# Nanobody replacements against a BrnT family toxin

The target is a bacterial BrnT family toxin.

Target sequence: MKIDDFMWLPTIVEKLDSKHGVSPEEAEEVFFNKPRFLFVETGLHADEDVYSASGRTNSGRYMVVFFIRKESNTALIISARDMDRKERKRYERK

Starting nanobody, numbered sequentially: QVQLVESGGGLVQVGGSLRLSCVVSGSIFVLLIMGWYRQAPGKRREMVADIDLLGSTKYAGSVKGRFTISRDNAKKTSYLQMNNVKPEDTGVYYCRLEFLDDYWGQGTQVTVSS

Computed backbone of the complex, before any changes:
Amino acid sequence: MKIDDFMWLPTIVEKLDSKHGVSPEEAEEVFFNKPRFLFVETGLHADEDVYSASGRTNSGRYMVVFFIRKESNTALIISARDMDRKERKRYERK
Amino acid sequence: QVQLVESGGGLVQVGGSLRLSCVVSGSIFVLLIMGWYRQAPGKRREMVADIDLLGSTKYAGSVKGRFTISRDNAKKTSYLQMNNVKPEDTGVYYCRLEFLDDYWGQGTQVTVSS
């Protein structure tokens, strides 16, 4: 999977900042720092499937970013959080 | 319209077990974080447990090791398995869904009797 562009809804930007302490820049960095992609679930419509990207920010923060893959290798970011302990162990073994 | 419907509440003896269910209906884009909150009379509503799309969980310290949250994405349902219940677990349990907004159920009463 290749992701090289991003879409943001204002409500998601606000929620990431206030509830998760994540900036849009931090979330996007994950996609360029050895990201590992996982299919998560089928969306409401055929082109709304949810994926996760696991990786690190430029500052070294271990993150999971949930997104919808859009056309033209574009991710619509819907959430982001720190990896839990099992996820970090799994990520570091690869 | 999104609706959250809790079930499984009722009377349970101290040390007993109870399983709560929350079914999400309506048109919602994604069930990002599903959770359970509770409120005892005269107290603030408190987080009990939550679970995200990948199954990552968080628990309040007072229930850790006794309660287990799980989810079935195909059924749009979250479950709260309550084991070894205590009198302090008495209260109204609310299902929560977090995405763009917070969605809440109407609540189900859990009463722990000795």
């Amino acid at each position: 999977m290749k992701i090289d562009d991003f879409m943001w809804l204002p409500t998601i930007v606000e929620k990431l900042d206030s509830k998760h302490g994540v900036s849009p820049e931090e979330a996007e960095e994950v996609f360029f720092n050895k990201p590992r992609f996982l299919f998560v679930e089928t969306g409401l419509h055929a082109d709304e499937d949810v994926y996760s990207a696991s990786g690190r920010t430029n500052s070294g923060r271990y993150m999971v970013v949930f997104f919808i893959r859009k056309e033209s290798n574009t991710a619509l970011i819907i959430s982001a959080r720190d990896m839990d302990r099992k996820e970090r162990k799994r990520y570091e073994r690869k | 319209q999104v609706q959250l419907v809790e079930s499984g509440g009722g009377l349970v003896q101290v040390g007993g077990s109870l399983r709560l269910s929350c079914v999400v209906s309506g048109s919602i884009f994604v069930l990002l974080i599903m959770g359970w909150y509770r409120q005892a009379p005269g107290k603030r509503r408190e987080m009990v447990a939550d679970i995200d799309l990948l199954g990552s969980t968080k628990y309040a310290g007072s229930v850790k090791g006794r309660f287990t949250i799980s989810r079935d994405n195909a059924k749009k349902t979250s479950y709260l398995q309550m084991n070894n219940v205590k009198p302090e677990d008495t209260g109204v349990y609310y299902c929560r869904l977090e995405f763009l907004d917070d969605y809440w159920g109407q609540g189900t009463q859990v009463t722990v009797s000795s």

All structures and binding changes here come from computation, not experiment.

## L31->G + D52->T

The binder's L31 (CDR1) grazes target E41, and D52 (CDR2) forms a salt bridge with target R81. What happens with smaller, neutral residues?

Prediction: A large loss, with no reliable pose. Threonine cannot supply the salt bridge, a plausible cause.

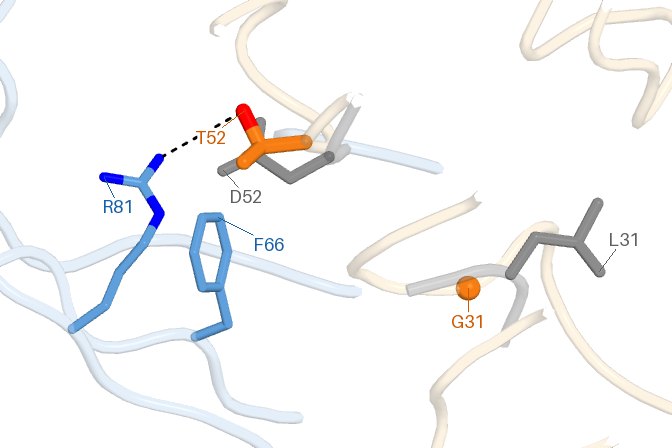
D52->T and L31->G near target F66 and R81, with old side chains gray, new ones orange and target residues blue. These views use one predicted model apiece and draw its polar contacts as dashes; some don't hold up in repeat predictions, and the text doesn't count them.

## L31->Y + L54->Q

L31 brushes target E41, while L54 (CDR2) rests against target V40 and F66. How do tyrosine and glutamine fare?

Prediction: The candidate greatly underperforms in silico. Its placement is uncertain, but polar glutamine probably suits that hydrophobic patch poorly.

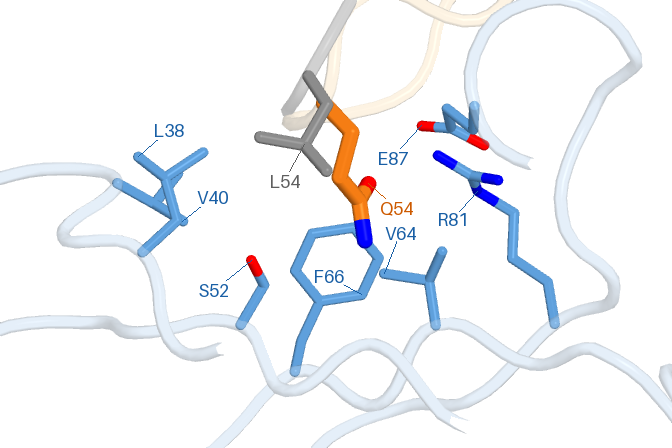
L54->Q near target V40 and F66, overlaid on the earlier pose.

## F29->P + F99->I

F29 (CDR1) contacts target E48 and I68. F99 (CDR3) meets target I78, and its backbone hydrogen-bonds to target K15. What does removing both aromatic rings do?

Prediction: Predicted affinity is lower, and no dependable pose emerges. Proline may constrain CDR1, or isoleucine may cover too little surface.

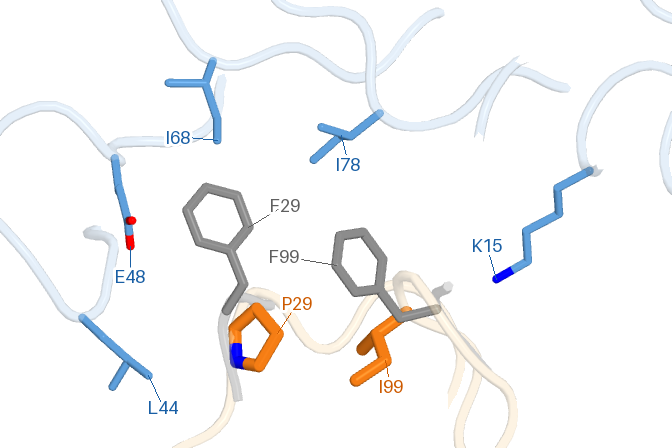
F29->P and F99->I near target E48, I68 and I78.

## S56->H + F99->Y

S56 (CDR2) hydrogen-bonds to target D84, and F99 touches target K15 and I78. What follows from histidine and tyrosine?

Prediction: A large gain makes this the best design so far. H56 keeps the D84 bond and leans on R81 and D84, while Y99 retains I78 but loses the K15 bond. The pose shifts, letting binder D50 pair with target K19 and binder L32 reach I78. This new seating may explain the gain, though neither replacement is isolated.

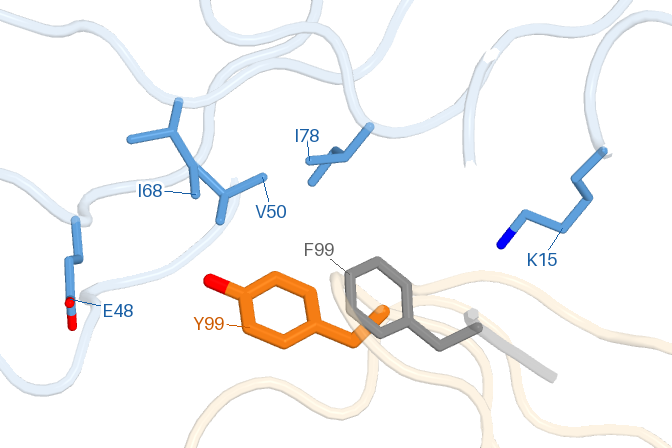
F99->Y near target K15, V50 and I78.

## L32->F + E98->W

L32 (CDR1) sits against target F66 and I78, and E98 (CDR3) forms salt bridges with target K15 and K19. What if both become aromatic?

Prediction: The candidate is predicted to bind far worse, without a trustworthy pose. Tryptophan cannot balance the lysines' charge, and phenylalanine may fit poorly.

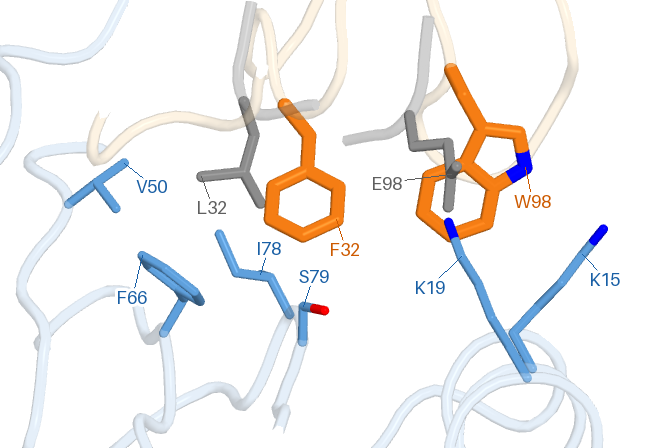
L32->F and E98->W near target K15, K19, F66 and I78.

## L54->M + Y99->W

L54 touches target V40 and F66, and Y99 touches target I78. How do larger hydrophobic residues compare?

Prediction: The predicted effect is strongly negative. Both keep their partners, and W99's backbone bonds to target K15. However, the pose shifts and binder L32 leaves F66 and I78, which may be the real cost.

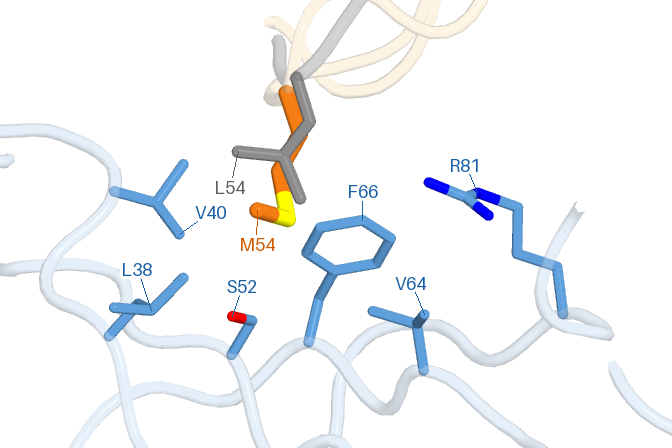
L54->M near target V40, V64 and F66.

## K58->R + Y99->T

K58 (CDR2) hydrogen-bonds to target H20, and Y99 lies against target I78. What do arginine and threonine bring?

Prediction: The candidate underperforms in silico. R58 loses the bond and approaches the like-charged target K19, while T99 only skims target K15. Both repulsion and lost packing probably contribute.

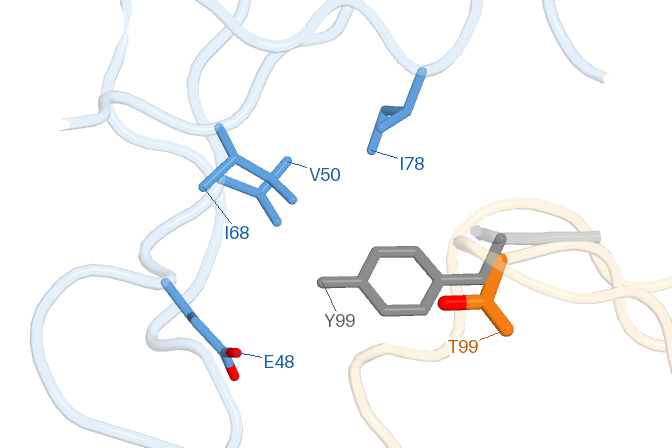
Y99->T near target V50, I68 and I78.

## L32->K + R96->S

L32 contacts target F66 and I78, while R96 (CDR3) hardly reaches target K15. What if CDR1 gains a positive charge and CDR3 sheds one?

Prediction: Predicted affinity is much lower, and the pose is unresolved. Burying lysine against hydrophobic residues is probably costly.

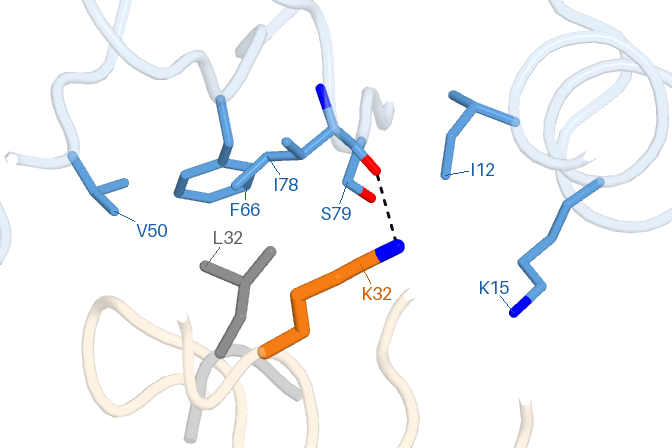
L32->K near target F66 and I78.

## L32->R + D102->E

L32 nestles against target F66 and I78, and D102 (CDR3) forms a salt bridge with target K15. How do arginine and a longer acid fare?

Prediction: A large loss, with no convincing pose. Glutamate preserves the charge at 102, so arginine in a hydrophobic site is the likelier cause.

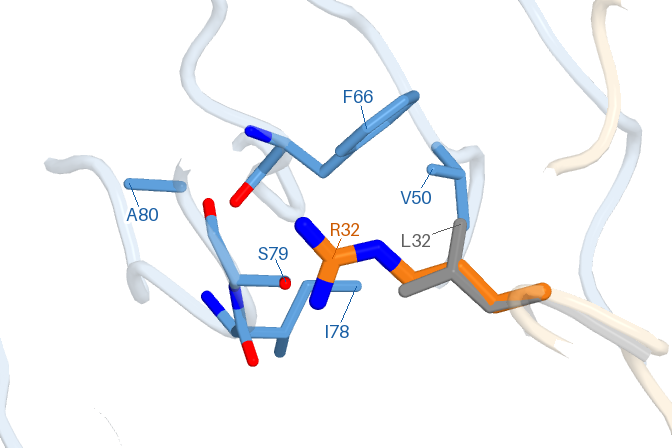
L32->R near target F66 and I78, overlaid on the earlier pose.

## F29->K + L100->I

F29 now touches target L44, and L100 (CDR3) touches target I68 and I78. What do lysine and isoleucine change?

Prediction: Predicted affinity is higher, making this the best design so far. K29 keeps L44 and adds a hydrogen bond to target T42. I100 retains only I68, while binder Y99 gains target V50. The added bond or the repacking could be responsible.

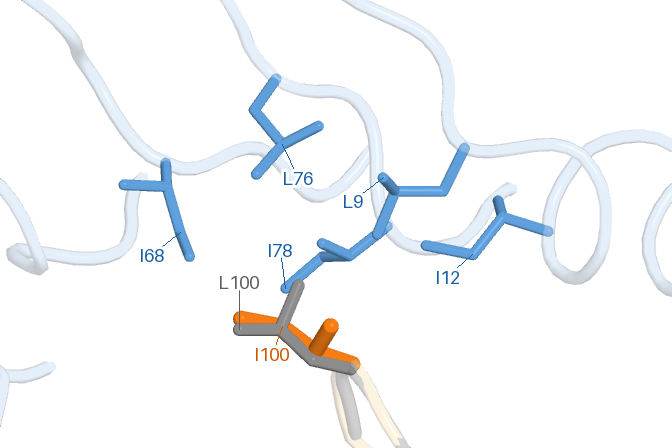
L100->I near target I12, I68 and I78.

## L32->V + L54->W

L32 meets target F66 and I78, and L54 meets target V40 and F66. What if one shrinks and the other grows?

Prediction: The candidate is predicted to bind much worse and cannot be placed reliably. Both residues stay hydrophobic, suggesting that shape matters around F66.

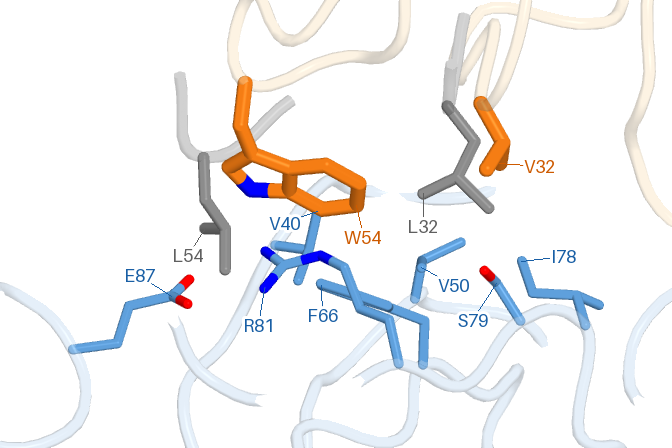
L54->W and L32->V near target V40, F66 and I78.

## S27->Q + Y99->A

S27 (CDR1) grazes target L44, while Y99 spans target V50, I68 and I78. What is the effect of glutamine and alanine?

Prediction: The predicted effect is strongly negative. Q27 remains marginal, and A99 has only a backbone bond to target K15. The salt bridge from binder D50 to target K19 also disappears. Losing the ring's packing is the likely reason.

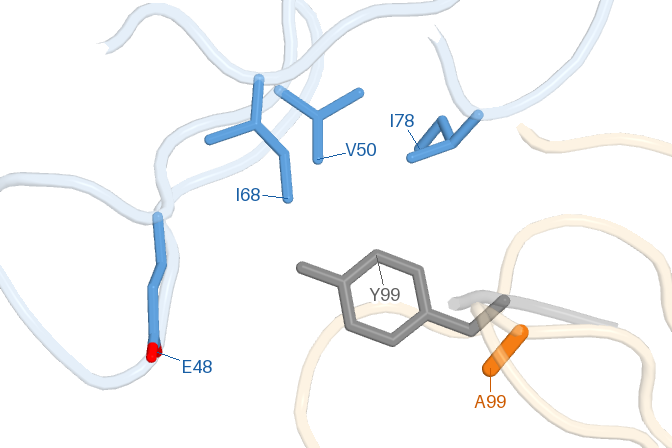
Y99->A near target V50, I68 and I78.

## L53->I + H56->S

L53 (CDR2) touches target V40, and H56 lies against target R81 and D84. How do isoleucine and the original serine compare?

Prediction: The candidate outperforms in silico and becomes the best design so far. I53 reaches target F66 as well as V40, and S56 hydrogen-bonds to D84. Either may help. Since histidine proves dispensable, the earlier gain may have owed more to Y99.

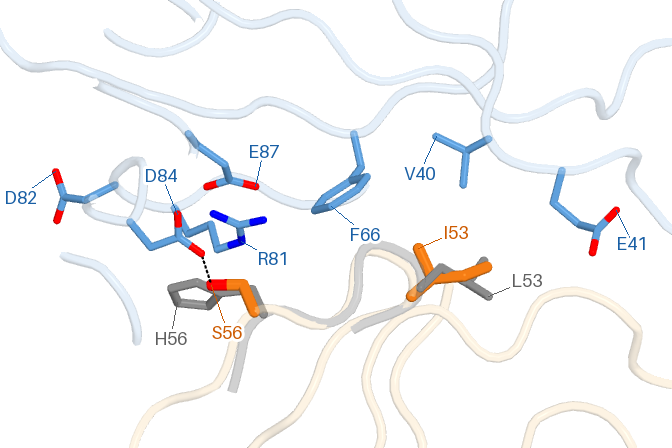
H56->S and L53->I near target V40, F66 and D84.

## D52->W + Y99->V

D52 touches target F66 and pairs with target R81, while Y99 covers target V50 and I78. What if 52 gains a ring and 99 loses one?

Prediction: Predicted affinity is lower. W52 contacts target H20, F66, S79 and R81 but forms no salt bridge. V99 has only a backbone bond to target K15, and binder D50 loses target K19. The added bulk apparently cannot offset these losses.

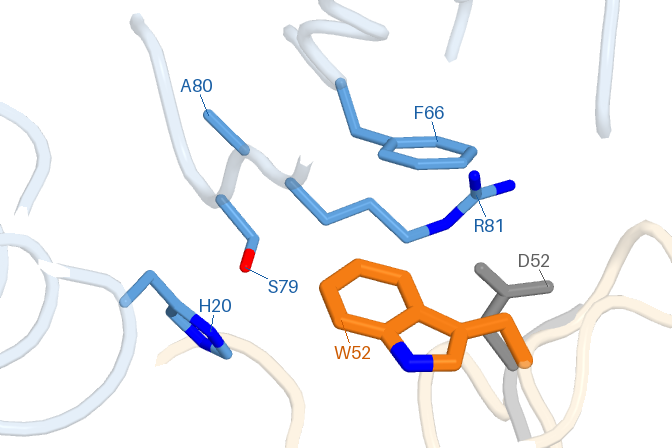
D52->W near target H20, F66, S79 and R81.

## D50->E + L54->F

D50, at the start of CDR2, forms a salt bridge with target K19, and L54 contacts target V40 and F66. What happens when both grow?

Prediction: A large loss, with the binding pose in doubt. Charge and hydrophobicity are preserved, so the added size may be at fault.

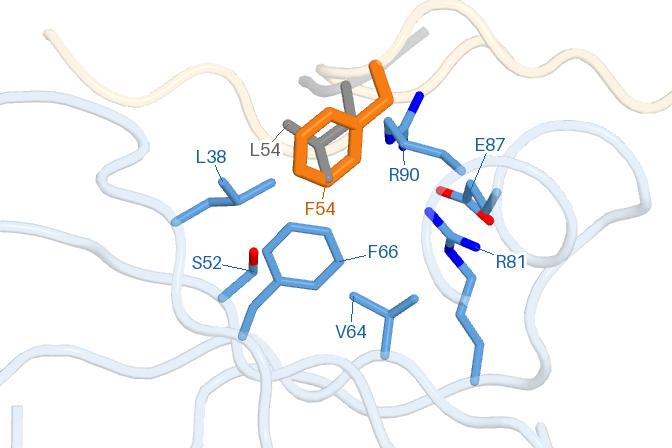
L54->F near target L38, V64 and F66.

## V30->I + D102->Q

V30 (CDR1) rests on target E41 and V50, and D102 pairs with target K15. How do isoleucine and glutamine fare?

Prediction: The candidate greatly underperforms in silico and has no credible pose. Neutral glutamine cannot form the salt bridge, though crowding by isoleucine is also possible.

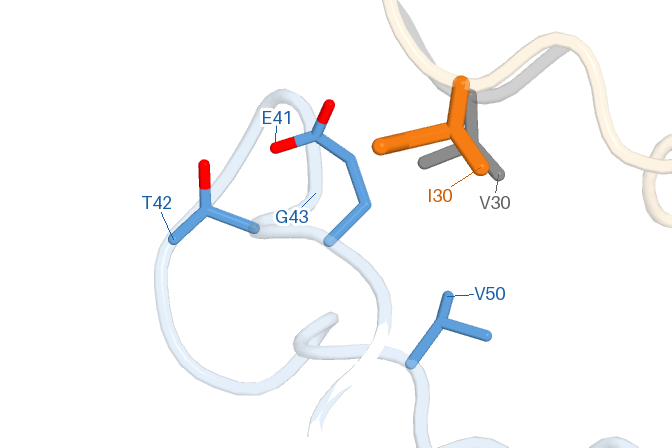
V30->I near target E41 and V50, overlaid on the earlier pose.

## L54->M + S56->D

L54 adjoins target V40 and F66, and S56 hydrogen-bonds to target D84. What do methionine and aspartate do?

Prediction: Predicted affinity is far lower, and the pose is uncertain. Aspartate may repel D84, and methionine also featured in an earlier loss.

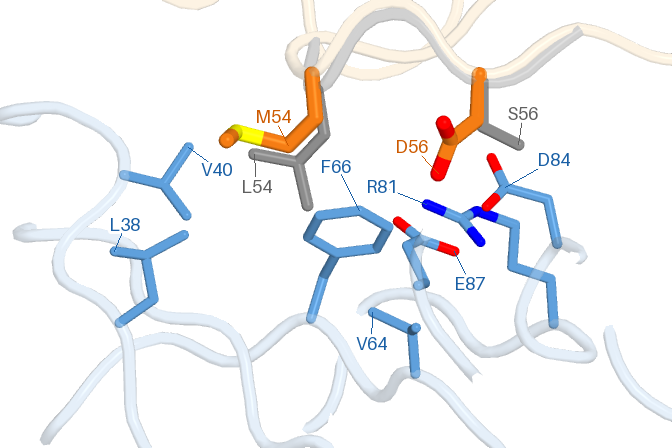
L54->M and S56->D near target V40, F66 and D84, overlaid on the earlier pose.

## The resulting design

The best design overall carries F29->K + L53->I + F99->Y + L100->I. It is predicted to bind far better than the starting nanobody, with a confidently modelled interface.

Final sequence: QVQLVESGGGLVQVGGSLRLSCVVSGSIKVLLIMGWYRQAPGKRREMVADIDILGSTKYAGSVKGRFTISRDNAKKTSYLQMNNVKPEDTGVYYCRLEYIDDYWGQGTQVTVSS

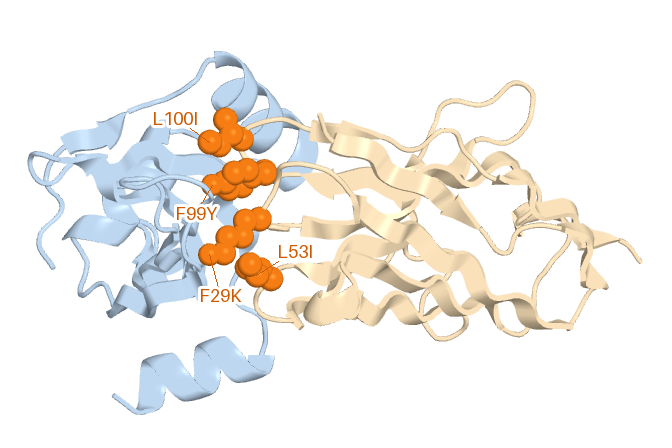
The final complex, with the target pale blue, the binder pale orange and side chains that differ from the start as orange spheres.

## What this target wants

The predictions favor closely fitted hydrophobic side chains over target V40, V50, F66, I68 and I78. The binder supplies V30, L32, I53, L54 and I100, plus the aromatic Y99. Every candidate replacing L32, L54 or Y99 brings a predicted loss, although replacements always come in pairs, so individual effects remain inferences.

Around this patch, the predictions favor acids facing the target's basic residues: binder D50, E98 and D102 meet K15 and K19, and binder D52 meets R81. Hydrogen bonds from binder K29 to target T42 and binder S56 to target D84 complete the edges.

They argue against charge at binder position 32, polar or bulkier residues at 54, and smaller residues or tryptophan at 99. They also disfavor removing the acids or placing another acid opposite target D84.